# Sequential mutations in an antibody Fv against the flagellar protein FliT

The target was the flagellar protein FliT from Pseudoalteromonas, shown here as a sequence that may be one domain of it.

Target: MVDIDGLFVKLDDATKAIEQEEYGKAQEGIVAISELLHAIEQHQWVEHQEKMVRFEQAFRTLLTQVAQAKEQTKDQLGTFRRNTGKLKAYRANL

Starting design, HC (VH) then LC (VL), each chain numbered sequentially: VH: EVQLVQSGGGLVQPGRSLRLSCTASGFTFKIDYISWVRQAPGKGLEWVGFIFSKRRGGTTEYAASVKGRFTISRDDSKSIAYLQMNSLKTEDTAVYYCTRTDLVIAYWGQGTLVTVSS VL: DVVMTQSPLSLPVTPGEPASISCRSSQSLLKSDDVPSVDWYLQKPGQSPQLLIYLTVARFSGVPDRFSGSGSGTDFTLKISRVEAEDVGVYYCMQLIELPRLTFGPGTKVDIK

Predicted complex (target, then binder):
């Protein structure tokens, strides 16, 4: 039986990981949350329906933040590769 | 592969009823929930309603424009969702789509035309 | 009730040039600590809507790099860096205001000049 309040704790932990730029931890948290959601039993869904709808809204917020961070990381990585190429050319001239 | 195949529809007179079907394959129907979206000729997309999986209590919700006239149901053994449309009005004329509603809403049925005309 | 608006409603384009479509939510029914997001769809003539962008910024599988999404709060943008002839159709933004309710913008019709 899945701990419904524990889902919210995991969501908070993943959100904090995003804020601390620990994106690997956030991704691991998302996978764990996904697995727990699939493990929730029918009677738990029925008993906690309103709470679970609110959880899913908050989970979508987390996924949005991860997607935005992932796009920012891709931009930073592209900038890094360009700058690394310029550094190599500069050193070769020394 | 995820597929949603629709059937039903056609031309009906105002006040009559129609039932649309949406058959799912390629995913576990018992977990996912289904939304219905319609598009009047030359108009935009309008949400009609949804149904949770039976695992989630089978709860439905409807847009105000159809509440009390339309009923969404599902048969998980057949992987089919239904839209029962009663007391049809001319303003219900539209192409009706079903879509799998999860965190990535990417899979839509092919659309079913319903024409309500005298 | 939340109203989604789009600007422009009609967008004539020349192939090879950039295009930009704006989407605005009139208000958020989400709690204050939620981060609103939008999904973008293209509906080509005679077809079902196809997903382009979800969660404001994420390209769906098979969507070309020329499509990008951005925005936050109530204001969102879809950009096409170089419009191609196959990009004609109607573009819709959509928001999941109260899961699983779907709220669509009025659409932006993109045509070749």
């Amino acid at each position: 039986m899945v701990d419904i309040d524990g889902l919210f704790v995991k969501l908070d932990d993943a959100t904090k990981a995003i804020e601390q730029e620990e994106y690997g931890k956030a991704q691991e948290g998302i996978v764990a949350i996904s697995e727990l959601l699939h493990a929730i039993e029918q009677h738990q869904w029925v008993e906690h329906q309103e709470k679970m709808v609110r959880f899913e809204q908050a989970f979508r917020t987390l996924l949005t933040q991860v997607a935005q961070a992932k796009e920012q990381t891709k931009d930073q990585l592209g900038t890094f590769r360009r700058n690394t190429g310029k550094l190599k050319a500069y050193r070769a001239n020394l | 592969e995820v597929q949603l195949v629709q059937s039903g529809g056609g031309l009906v007179q105002p006040g009559r009823s129609l039932r649309l079907s949406c058959t799912a394959s390629g995913f576990t129907f018992k977990i996912d929930y289904i939304s219905w979206v319609r598009q009047a000729p030359g108009k935009g997309l309008e949400w009609v309603g949804f149904i949770f999986s039976k695992r989630r209590g089978g709860t439905t919700e409807y847009a105000a424009s159809v509440k009390g006239r339309f009923t969404i149901s599902r048969d998980d053994s057949k992987s089919i969702a239904y839209l029962q449309m009663n007391s049809l009005k001319t303003e219900d004329t539209a192409v009706y789509y079903c879509t799998r509603t999860d965190l990535v809403i990417a899979y839509w049925g092919q659309g079913t035309l319903v024409t309500v005309s005298s | 009730d939340v109203v989604m608006t789009q600007s422009p409603l009609s967008l004539p384009v020349t192939p090879g040039e950039p295009a930009s479509i704006s989407c605005r939510s009139s208000q958020s029914l989400l709690k204050s600590d939620d981060v609103p997001s939008v999904d973008w769809y293209l509906q080509k003539p005679g077809q079902s809507p196809q997903l382009l962008i979800y969660l404001t910024v994420a390209r769906f599988s098979g969507v070309p790099d020329r499509f990008s999404g951005s925005g936050s709060g109530t204001d969102f943008t879809l950009k096409i860096s170089r419009v191609e002839a196959e990009d004609v159709g109607v573009y819709y933004c959509m928001q999941l205001i109260e899961l699983p309710r779907l709220t669509f913008g009025p659409g932006t019709k993109v045509d070749i000049k």

Every structure and every effect on binding below came from a prediction model; these are plausible estimates, and none was measured.

## Step 1: LC Asp33→Asn and LC Leu99→Tyr

The first step paired LC Asp33→Asn in CDR-L1 with LC Leu99→Tyr in CDR-L3. Predicted affinity rose, and the pair became the incumbent. Residue 33 only grazed target Thr61 before and after. At position 99, both Leu and Tyr packed against target Glu56 and Gln57, while HC Arg55 lost its packing on target Trp45. The larger aromatic ring of Tyr99 may cover those two residues better, though the pair was not separated.

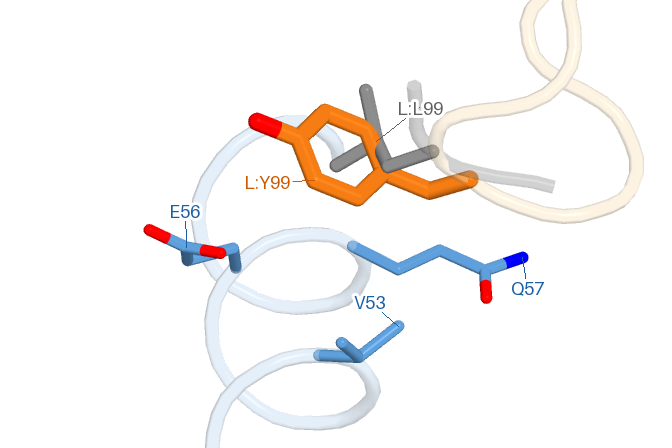
LC Leu99→Tyr near target Val53, Glu56 and Gln57, with the old side chain in gray, the new one in orange and the target's residues in blue. Throughout, dashed lines are the polar contacts of just the one model drawn; a bond that most other predictions lack is treated as absent in the text.

## Step 2: HC Arg56→Tyr and LC Val35→Arg

This step combined HC Arg56→Tyr in CDR-H2 with LC Val35→Arg in CDR-L1. The variant was predicted to bind far more weakly, so the incumbent stayed. HC Arg56 had packed on target Trp45, formed a salt bridge with target Glu56 and hydrogen-bonded to target Gln49 through its backbone. LC Val35 had packed on target Thr61 and Gln65. The model could not place the variant reliably, so its new contacts are unknown. A likely factor is that Tyr, being uncharged, cannot replace the salt bridge.

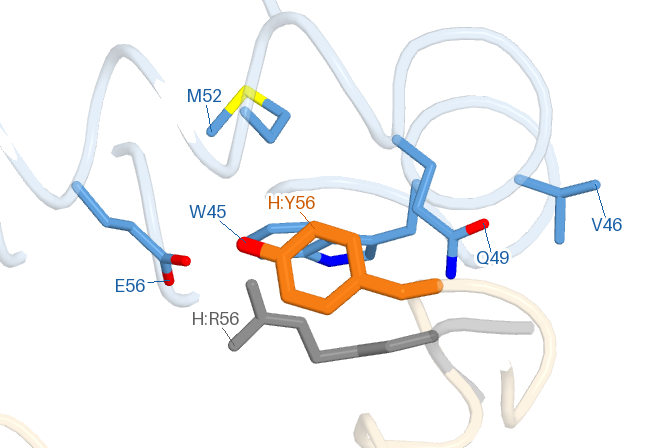
HC Arg56→Tyr, laid onto the earlier design's pose, near target Trp45, Val46, Gln49, Met52 and Glu56.

## Step 3: HC Tyr33→Asn and LC Val35→Ile

HC Tyr33→Asn in CDR-H1 was tried with LC Val35→Ile in CDR-L1. Computed binding went down, and the mutations were dropped. HC Tyr33 had hydrogen-bonded to target Glu56; Asn33 held no lasting contact, perhaps because its side chain is shorter. LC Ile35 kept the packing on target Thr61 and Gln65 and added a backbone hydrogen bond to Thr61. Elsewhere, HC Thr59 stopped packing on target Gln49, and LC Tyr99 exchanged its packing on Glu56 for packing on Val53.

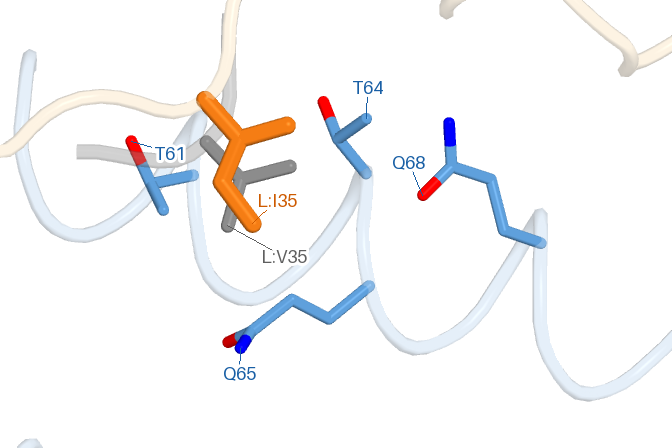
LC Val35→Ile near target Thr61, Thr64, Gln65 and Gln68.

## Step 4: LC Asp39→His and LC Ile97→Arg

Here LC Asp39→His in CDR-L1 accompanied LC Ile97→Arg in CDR-L3. By the score, the variant was greatly inferior to the incumbent, which was retained. LC Asp39 had formed a salt bridge with target Arg60, whereas LC Ile97 had no stable target contact. No dependable arrangement was predicted for the variant. His is mostly uncharged at neutral pH, so it probably pairs less well with Arg60; the share owed to Arg97 remains unknown.

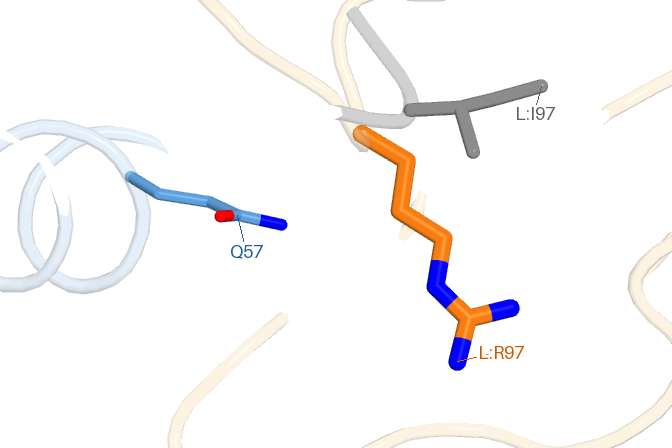
LC Ile97→Arg, laid onto the earlier design's pose, near target Gln57.

## Step 5: HC Tyr33→Asp and HC Gly57→Tyr

Both mutations fell on the heavy chain: Tyr33→Asp in CDR-H1 and Gly57→Tyr in CDR-H2. Together they were expected to hurt binding badly, and the incumbent was kept. HC Tyr33 had hydrogen-bonded to target Glu56, and HC Gly57 had lightly touched target Val46. The predicted complex was too uncertain to show what replaced these contacts. Asp33 would put a negative charge near the negative Glu56, a plausible source of repulsion.

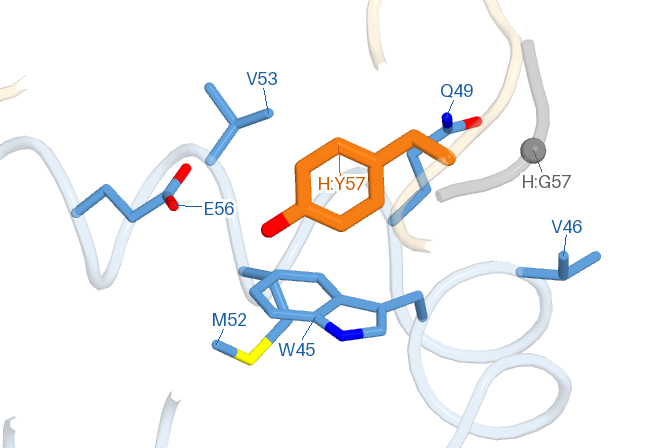
HC Gly57→Tyr, laid onto the earlier design's pose, near target Trp45, Val46, Gln49, Met52, Val53 and Glu56.

## Step 6: HC Arg55→Ile and HC Gly57→Glu

Two CDR-H2 positions changed, HC Arg55→Ile and HC Gly57→Glu. Predicted affinity fell sharply, leaving the incumbent in place. HC Arg55 had made only light contact with target Gln42 and Trp45, and HC Gly57 the same with target Val46. The variant's placement could not be trusted. Gly has no side chain, so one possible reason is that Glu57 brought bulk into a tight spot beside Val46.

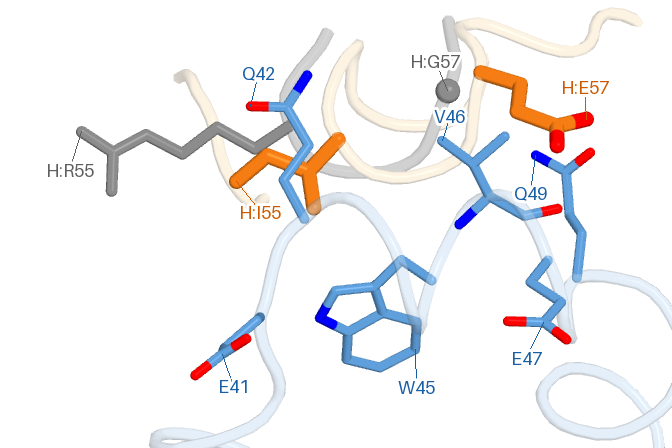
HC Arg55→Ile and HC Gly57→Glu, laid onto the earlier design's pose, near target Glu41, Gln42, Trp45, Val46, Glu47 and Gln49.

## Step 7: HC Lys54→Arg and HC Gly57→Leu

CDR-H2 changed again, with HC Lys54→Arg beside HC Gly57→Leu. The variant was predicted to bind much more weakly and was not carried forward. HC Lys54 had brushed target Gln42, and HC Gly57 had sat lightly against target Val46; neither replacement could be positioned with confidence. Lys→Arg preserves the positive charge, so the added bulk at position 57 is the likelier problem, although the pair was never split.

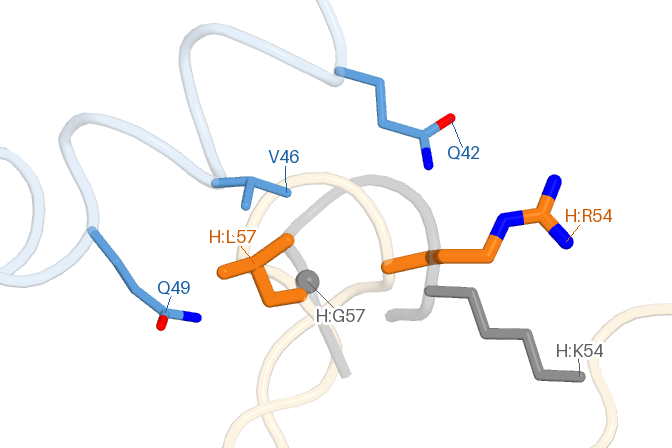
HC Lys54→Arg and HC Gly57→Leu, laid onto the earlier design's pose, near target Gln42, Val46 and Gln49.

## Step 8: LC Asn33→Ile and LC Ser37→Asn

In CDR-L1, LC Asn33→Ile was joined to LC Ser37→Asn. Computed binding went down steeply, and the incumbent stood. LC Asn33 had only skimmed target Thr61, while LC Ser37 had both hydrogen-bonded to and packed on target Thr64. With no trustworthy pose for the variant, the loss cannot be assigned. Asn37 is still polar but larger than Ser, so size may have mattered there.

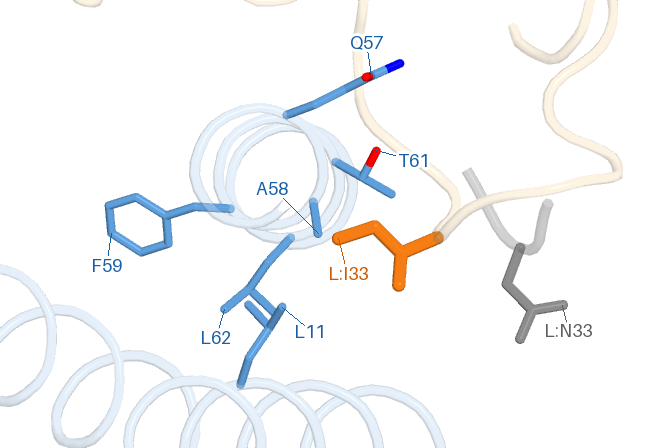
LC Asn33→Ile, laid onto the earlier design's pose, near target Leu11, Gln57, Ala58, Phe59, Thr61 and Leu62.

## Step 9: HC Phe29→Asp and HC Lys54→Glu

This step put HC Phe29→Asp in CDR-H1 together with HC Lys54→Glu in CDR-H2. Predicted affinity rose by a large margin, and both mutations entered the incumbent. HC Phe29 had lacked a steady target contact; Asp29 lightly touched target Asn93. HC Lys54 had grazed target Gln42, and at Glu54 the backbone hydrogen-bonded to that residue. These contacts look too modest to explain so large a gain. The shift toward negative charge may contribute, but that is uncertain.

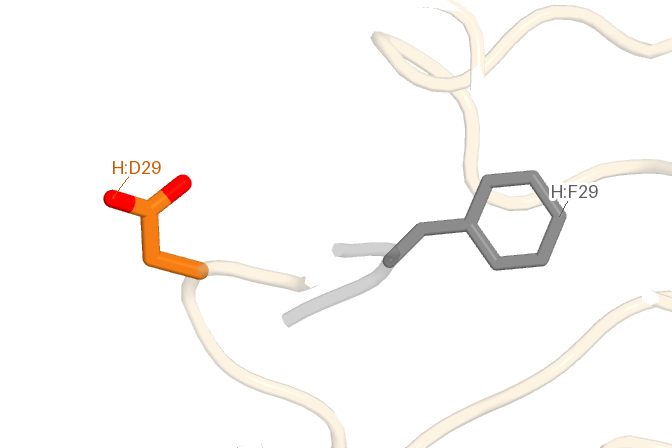
HC Phe29→Asp, with the old binder laid onto the new pose; no target residue is close enough to be drawn.

## Step 10: LC Asp34→Thr and LC Val35→Leu

Neighboring CDR-L1 residues changed here, LC Asp34→Thr and LC Val35→Leu. Predicted affinity was essentially unchanged, so the incumbent was not replaced. Thr34 kept faint contacts with target Gln57 and Thr61 but lost the one with Ala58. Leu35 retained the backbone hydrogen bond to target Thr61 and the packing on it, while giving up packing on Gln65. Keeping most of these contacts probably accounts for the level result.

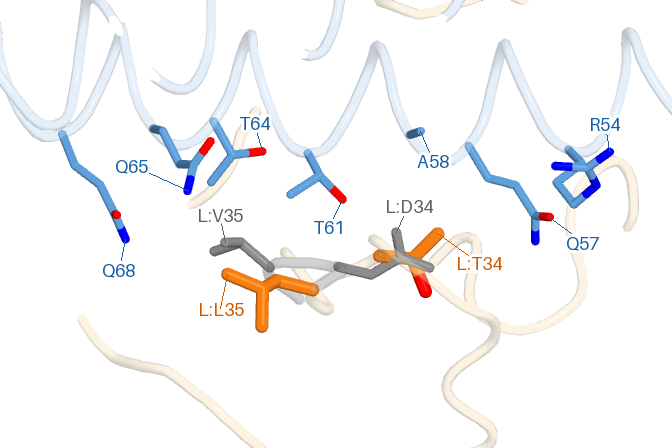
LC Asp34→Thr and LC Val35→Leu near target Arg54, Gln57, Ala58, Thr61, Thr64, Gln65 and Gln68.

## Step 11: HC Arg55→Val and LC Asp39→Tyr

HC Arg55→Val in CDR-H2 was combined with LC Asp39→Tyr in CDR-L1. The variant was far inferior by the score, and the incumbent held. The side chain of HC Arg55 had hydrogen-bonded to the backbone of target His38 and Ile40; Val55 only touched Gln42 and Trp45. LC Tyr39 hydrogen-bonded to target Arg60, but as a neutral residue it could not keep Asp39's salt bridge, a probable cost. The binder also shifted, losing the HC Arg56 backbone hydrogen bond to Gln49 and LC packing by Ser37 on Thr64 and Leu55 on Arg60.

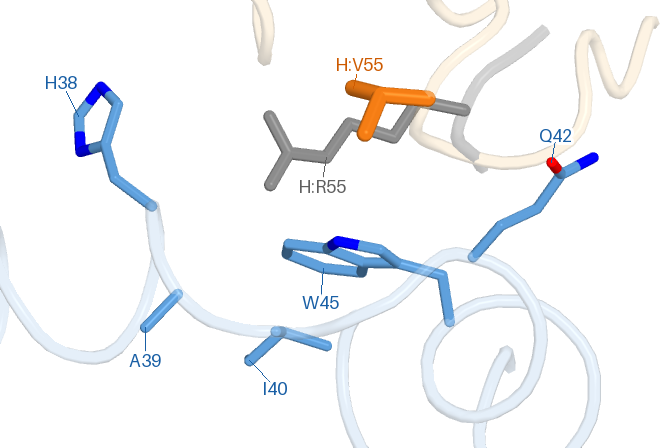
HC Arg55→Val near target His38, Ala39, Ile40, Gln42 and Trp45.

## Step 12: HC Asp29→Glu and LC Tyr99→Thr

The next pair was HC Asp29→Glu in CDR-H1 and LC Tyr99→Thr in CDR-L3. It was expected to hurt binding severely, and the incumbent was retained. Glu29 traded a slight contact with target Asn93 for slight ones with Lys88 and Arg91. LC Tyr99 had packed on target Glu56 and Gln57; Thr99 merely touched Val53 and Gln57, as might be expected of a smaller side chain without a ring. HC Tyr33 gained a hydrogen bond to Glu56, but HC Phe52 lost packing on Val53.

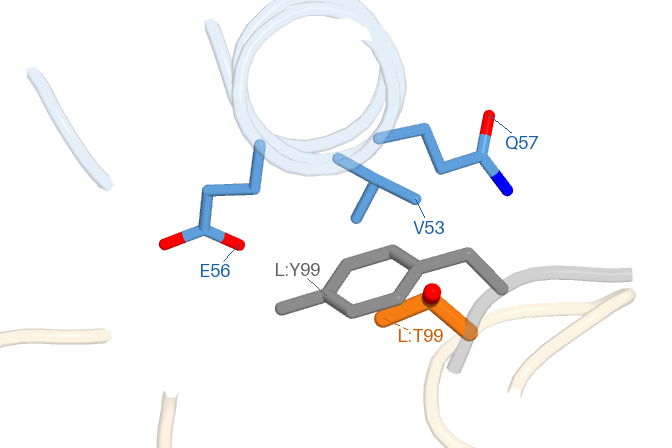
LC Tyr99→Thr near target Val53, Glu56 and Gln57.

## Step 13: HC Leu103→Asn and LC Lys31→Tyr

HC Leu103→Asn in CDR-H3 was tested with LC Lys31→Tyr in CDR-L1. Computed binding dropped heavily, and neither mutation was kept. HC Leu103 had packed on target Glu56, Phe59 and Tyr90 and made a backbone hydrogen bond to Arg60; Asn103 had no stable contact. Polar Asn is probably a poor match for the aromatic residues. LC Lys31 had sat near like-charged target Arg54, and Tyr31 touched Arg54 and Gln57 only lightly. HC Tyr33 gained contact with Glu56, while HC Arg55 lost its hydrogen bonds to the backbone of His38 and Ile40.

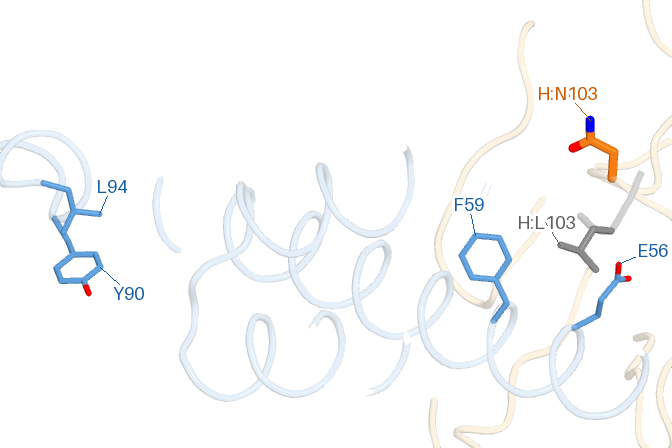
HC Leu103→Asn near target Glu56, Phe59, Tyr90 and Leu94.

## Step 14: HC Asp102→Asn and LC Val57→Ser

This step joined HC Asp102→Asn in CDR-H3 to LC Val57→Ser in CDR-L2. The variant was predicted to bind far more weakly, so the incumbent remained. HC Asp102 had packed on target Arg91; Asn102 packed on Leu94 instead. LC Val57 had packed on target Ala67, Gln68 and Glu71, but Ser57 just touched Gln68, consistent with its smaller, more polar side chain. Packing by HC Phe52 on Val53 and by LC Ser37 on Thr64 also disappeared.

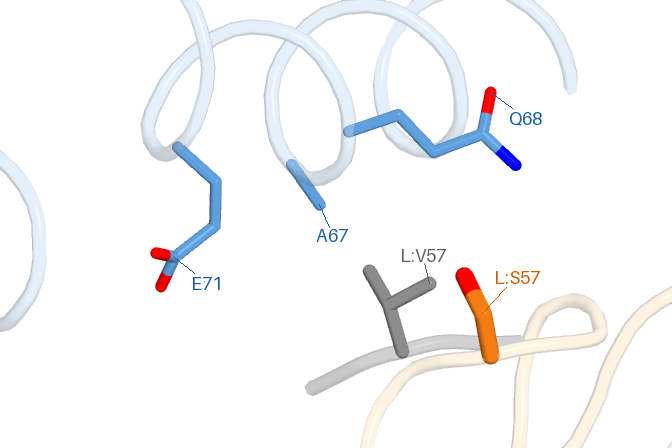
LC Val57→Ser near target Ala67, Gln68 and Glu71.

## Step 15: HC Ile31→Phe and HC Phe52→Tyr

On the heavy chain, Ile31→Phe in CDR-H1 was paired with Phe52→Tyr in CDR-H2. Predicted affinity fell a long way, and the incumbent was unchanged. HC Ile31 had packed on target Leu37 and Trp45; Phe31 kept no steady contact, possibly because it was too large for that site. HC Tyr52 still packed on target Val53 and added Gln49. HC Tyr33 gained a hydrogen bond to Glu56 and LC Val35 packing on Thr64, but backbone hydrogen bonds from HC Arg56 to Gln49 and LC Val35 to Thr61 were lost.

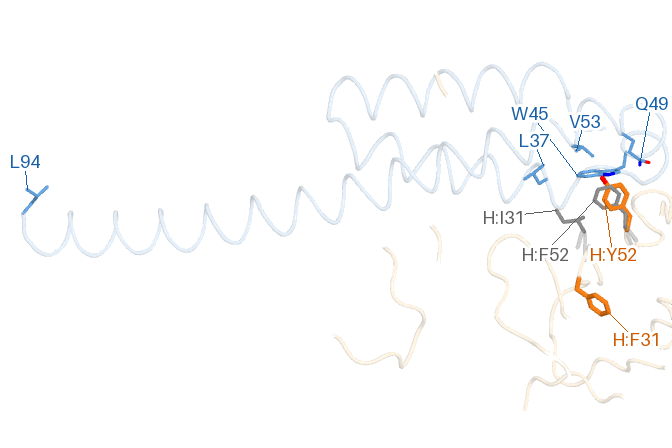
HC Ile31→Phe and HC Phe52→Tyr near target Leu37, Trp45, Gln49, Val53 and Leu94.

## Step 16: HC Arg55→Leu and LC Val35→Lys

HC Arg55→Leu in CDR-H2 came with LC Val35→Lys in CDR-L1. The variant was superior by the score, and both mutations joined the incumbent. HC Leu55 gave up Arg55's hydrogen bonds to the backbone of target His38 and Ile40 but packed on Gln42 and Trp45, where a hydrophobic side chain plausibly suits the Trp. LC Lys35 kept only a faint touch on Thr61. As the pose shifted, LC Gly71 gained a backbone hydrogen bond to Gln68 and LC Tyr99 gained packing on Arg60, while LC Leu55 lost its own packing there.

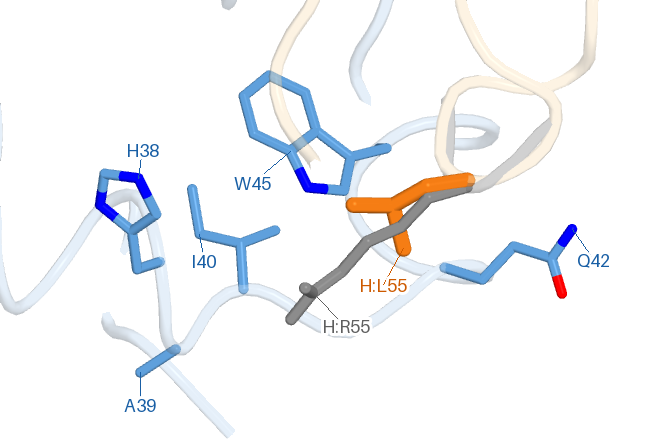
HC Arg55→Leu near target His38, Ala39, Ile40, Gln42 and Trp45.

## Step 17: HC Arg56→Met and LC Asp39→Gln

HC Arg56→Met in CDR-H2 was tried alongside LC Asp39→Gln in CDR-L1. Together they were expected to hurt binding greatly, and the incumbent was kept. HC Arg56 had combined packing on target Trp45, a backbone hydrogen bond to Gln49 and a salt bridge with Glu56. LC Asp39 now only brushed Arg60. The variant could not be docked convincingly in the model. Met has no charge to offer Glu56, which probably contributed.

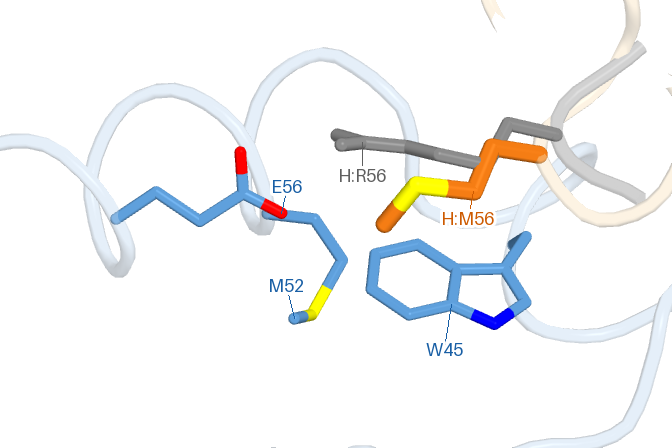
HC Arg56→Met, laid onto the earlier design's pose, near target Trp45, Met52 and Glu56.

## Step 18: HC Arg56→Tyr and LC Tyr54→Leu

HC Arg56→Tyr in CDR-H2 was paired with LC Tyr54→Leu in the framework. Predicted affinity decreased markedly, and the mutations were rejected. HC Arg56 had the same three interactions as in the previous step, and LC Tyr54 had barely met target Asn93. Again, the variant's binding arrangement was unresolved. Loss of the charge pairing with Glu56 is a reasonable partial explanation.

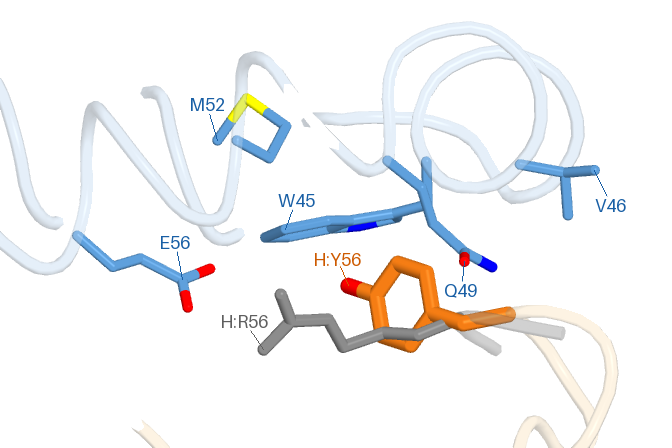
HC Arg56→Tyr, laid onto the earlier design's pose, near target Trp45, Val46, Gln49, Met52 and Glu56.

## Final design

The overall best was the incumbent from step 16, predicted to bind far more tightly than the starting design. It carried HC Phe29→Asp, Lys54→Glu and Arg55→Leu, and LC Asp33→Asn, Val35→Lys and Leu99→Tyr.

Final design, HC then LC: VH: EVQLVQSGGGLVQPGRSLRLSCTASGFTDKIDYISWVRQAPGKGLEWVGFIFSELRGGTTEYAASVKGRFTISRDDSKSIAYLQMNSLKTEDTAVYYCTRTDLVIAYWGQGTLVTVSS VL: DVVMTQSPLSLPVTPGEPASISCRSSQSLLKSNDKPSVDWYLQKPGQSPQLLIYLTVARFSGVPDRFSGSGSGTDFTLKISRVEAEDVGVYYCMQLIEYPRLTFGPGTKVDIK

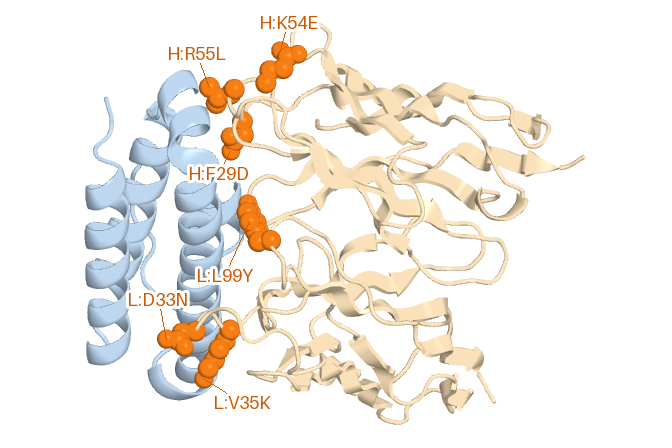
The whole final complex, with the target in pale blue, the binder in pale orange and the side chains that differ from the start as orange spheres.

## What this target wants from a binder

The predictions favor a positively charged residue at HC 56, facing target Glu56 and Trp45. Tyr, tried twice with different partners, and Met all coincided with large losses. Around Trp45, they favor hydrophobic side chains of suitable size: Ile at HC 31 and Leu at HC 55. Val and Ile at HC 55 appeared only in losing pairs, so hydrophobicity alone may not suffice.

HC Leu103 suits the patch near target Tyr90, and LC Val57 the stretch from Ala67 to Glu71; polar replacements at both accompanied large losses. An aromatic residue is favored at LC 99, against Glu56, Gln57 and Arg60. At LC 39, Asp is the safer choice near Arg60, since His, Tyr and Gln all appeared in much weaker variants.

HC Gly57 is best left without a side chain: Tyr, Glu and Leu each came with a large predicted loss. Acidic residues at HC 29 and 54 arrived with the largest gain, yet their separate effects are unknown, and Glu in place of Asp at HC 29 appeared in a losing pair. LC 35 gives no clear rule, because Leu was neutral, Lys came with a gain, and Ile and Arg came with losses. Nearly all of these lessons rest on paired mutations, so single changes would be the natural way to test them.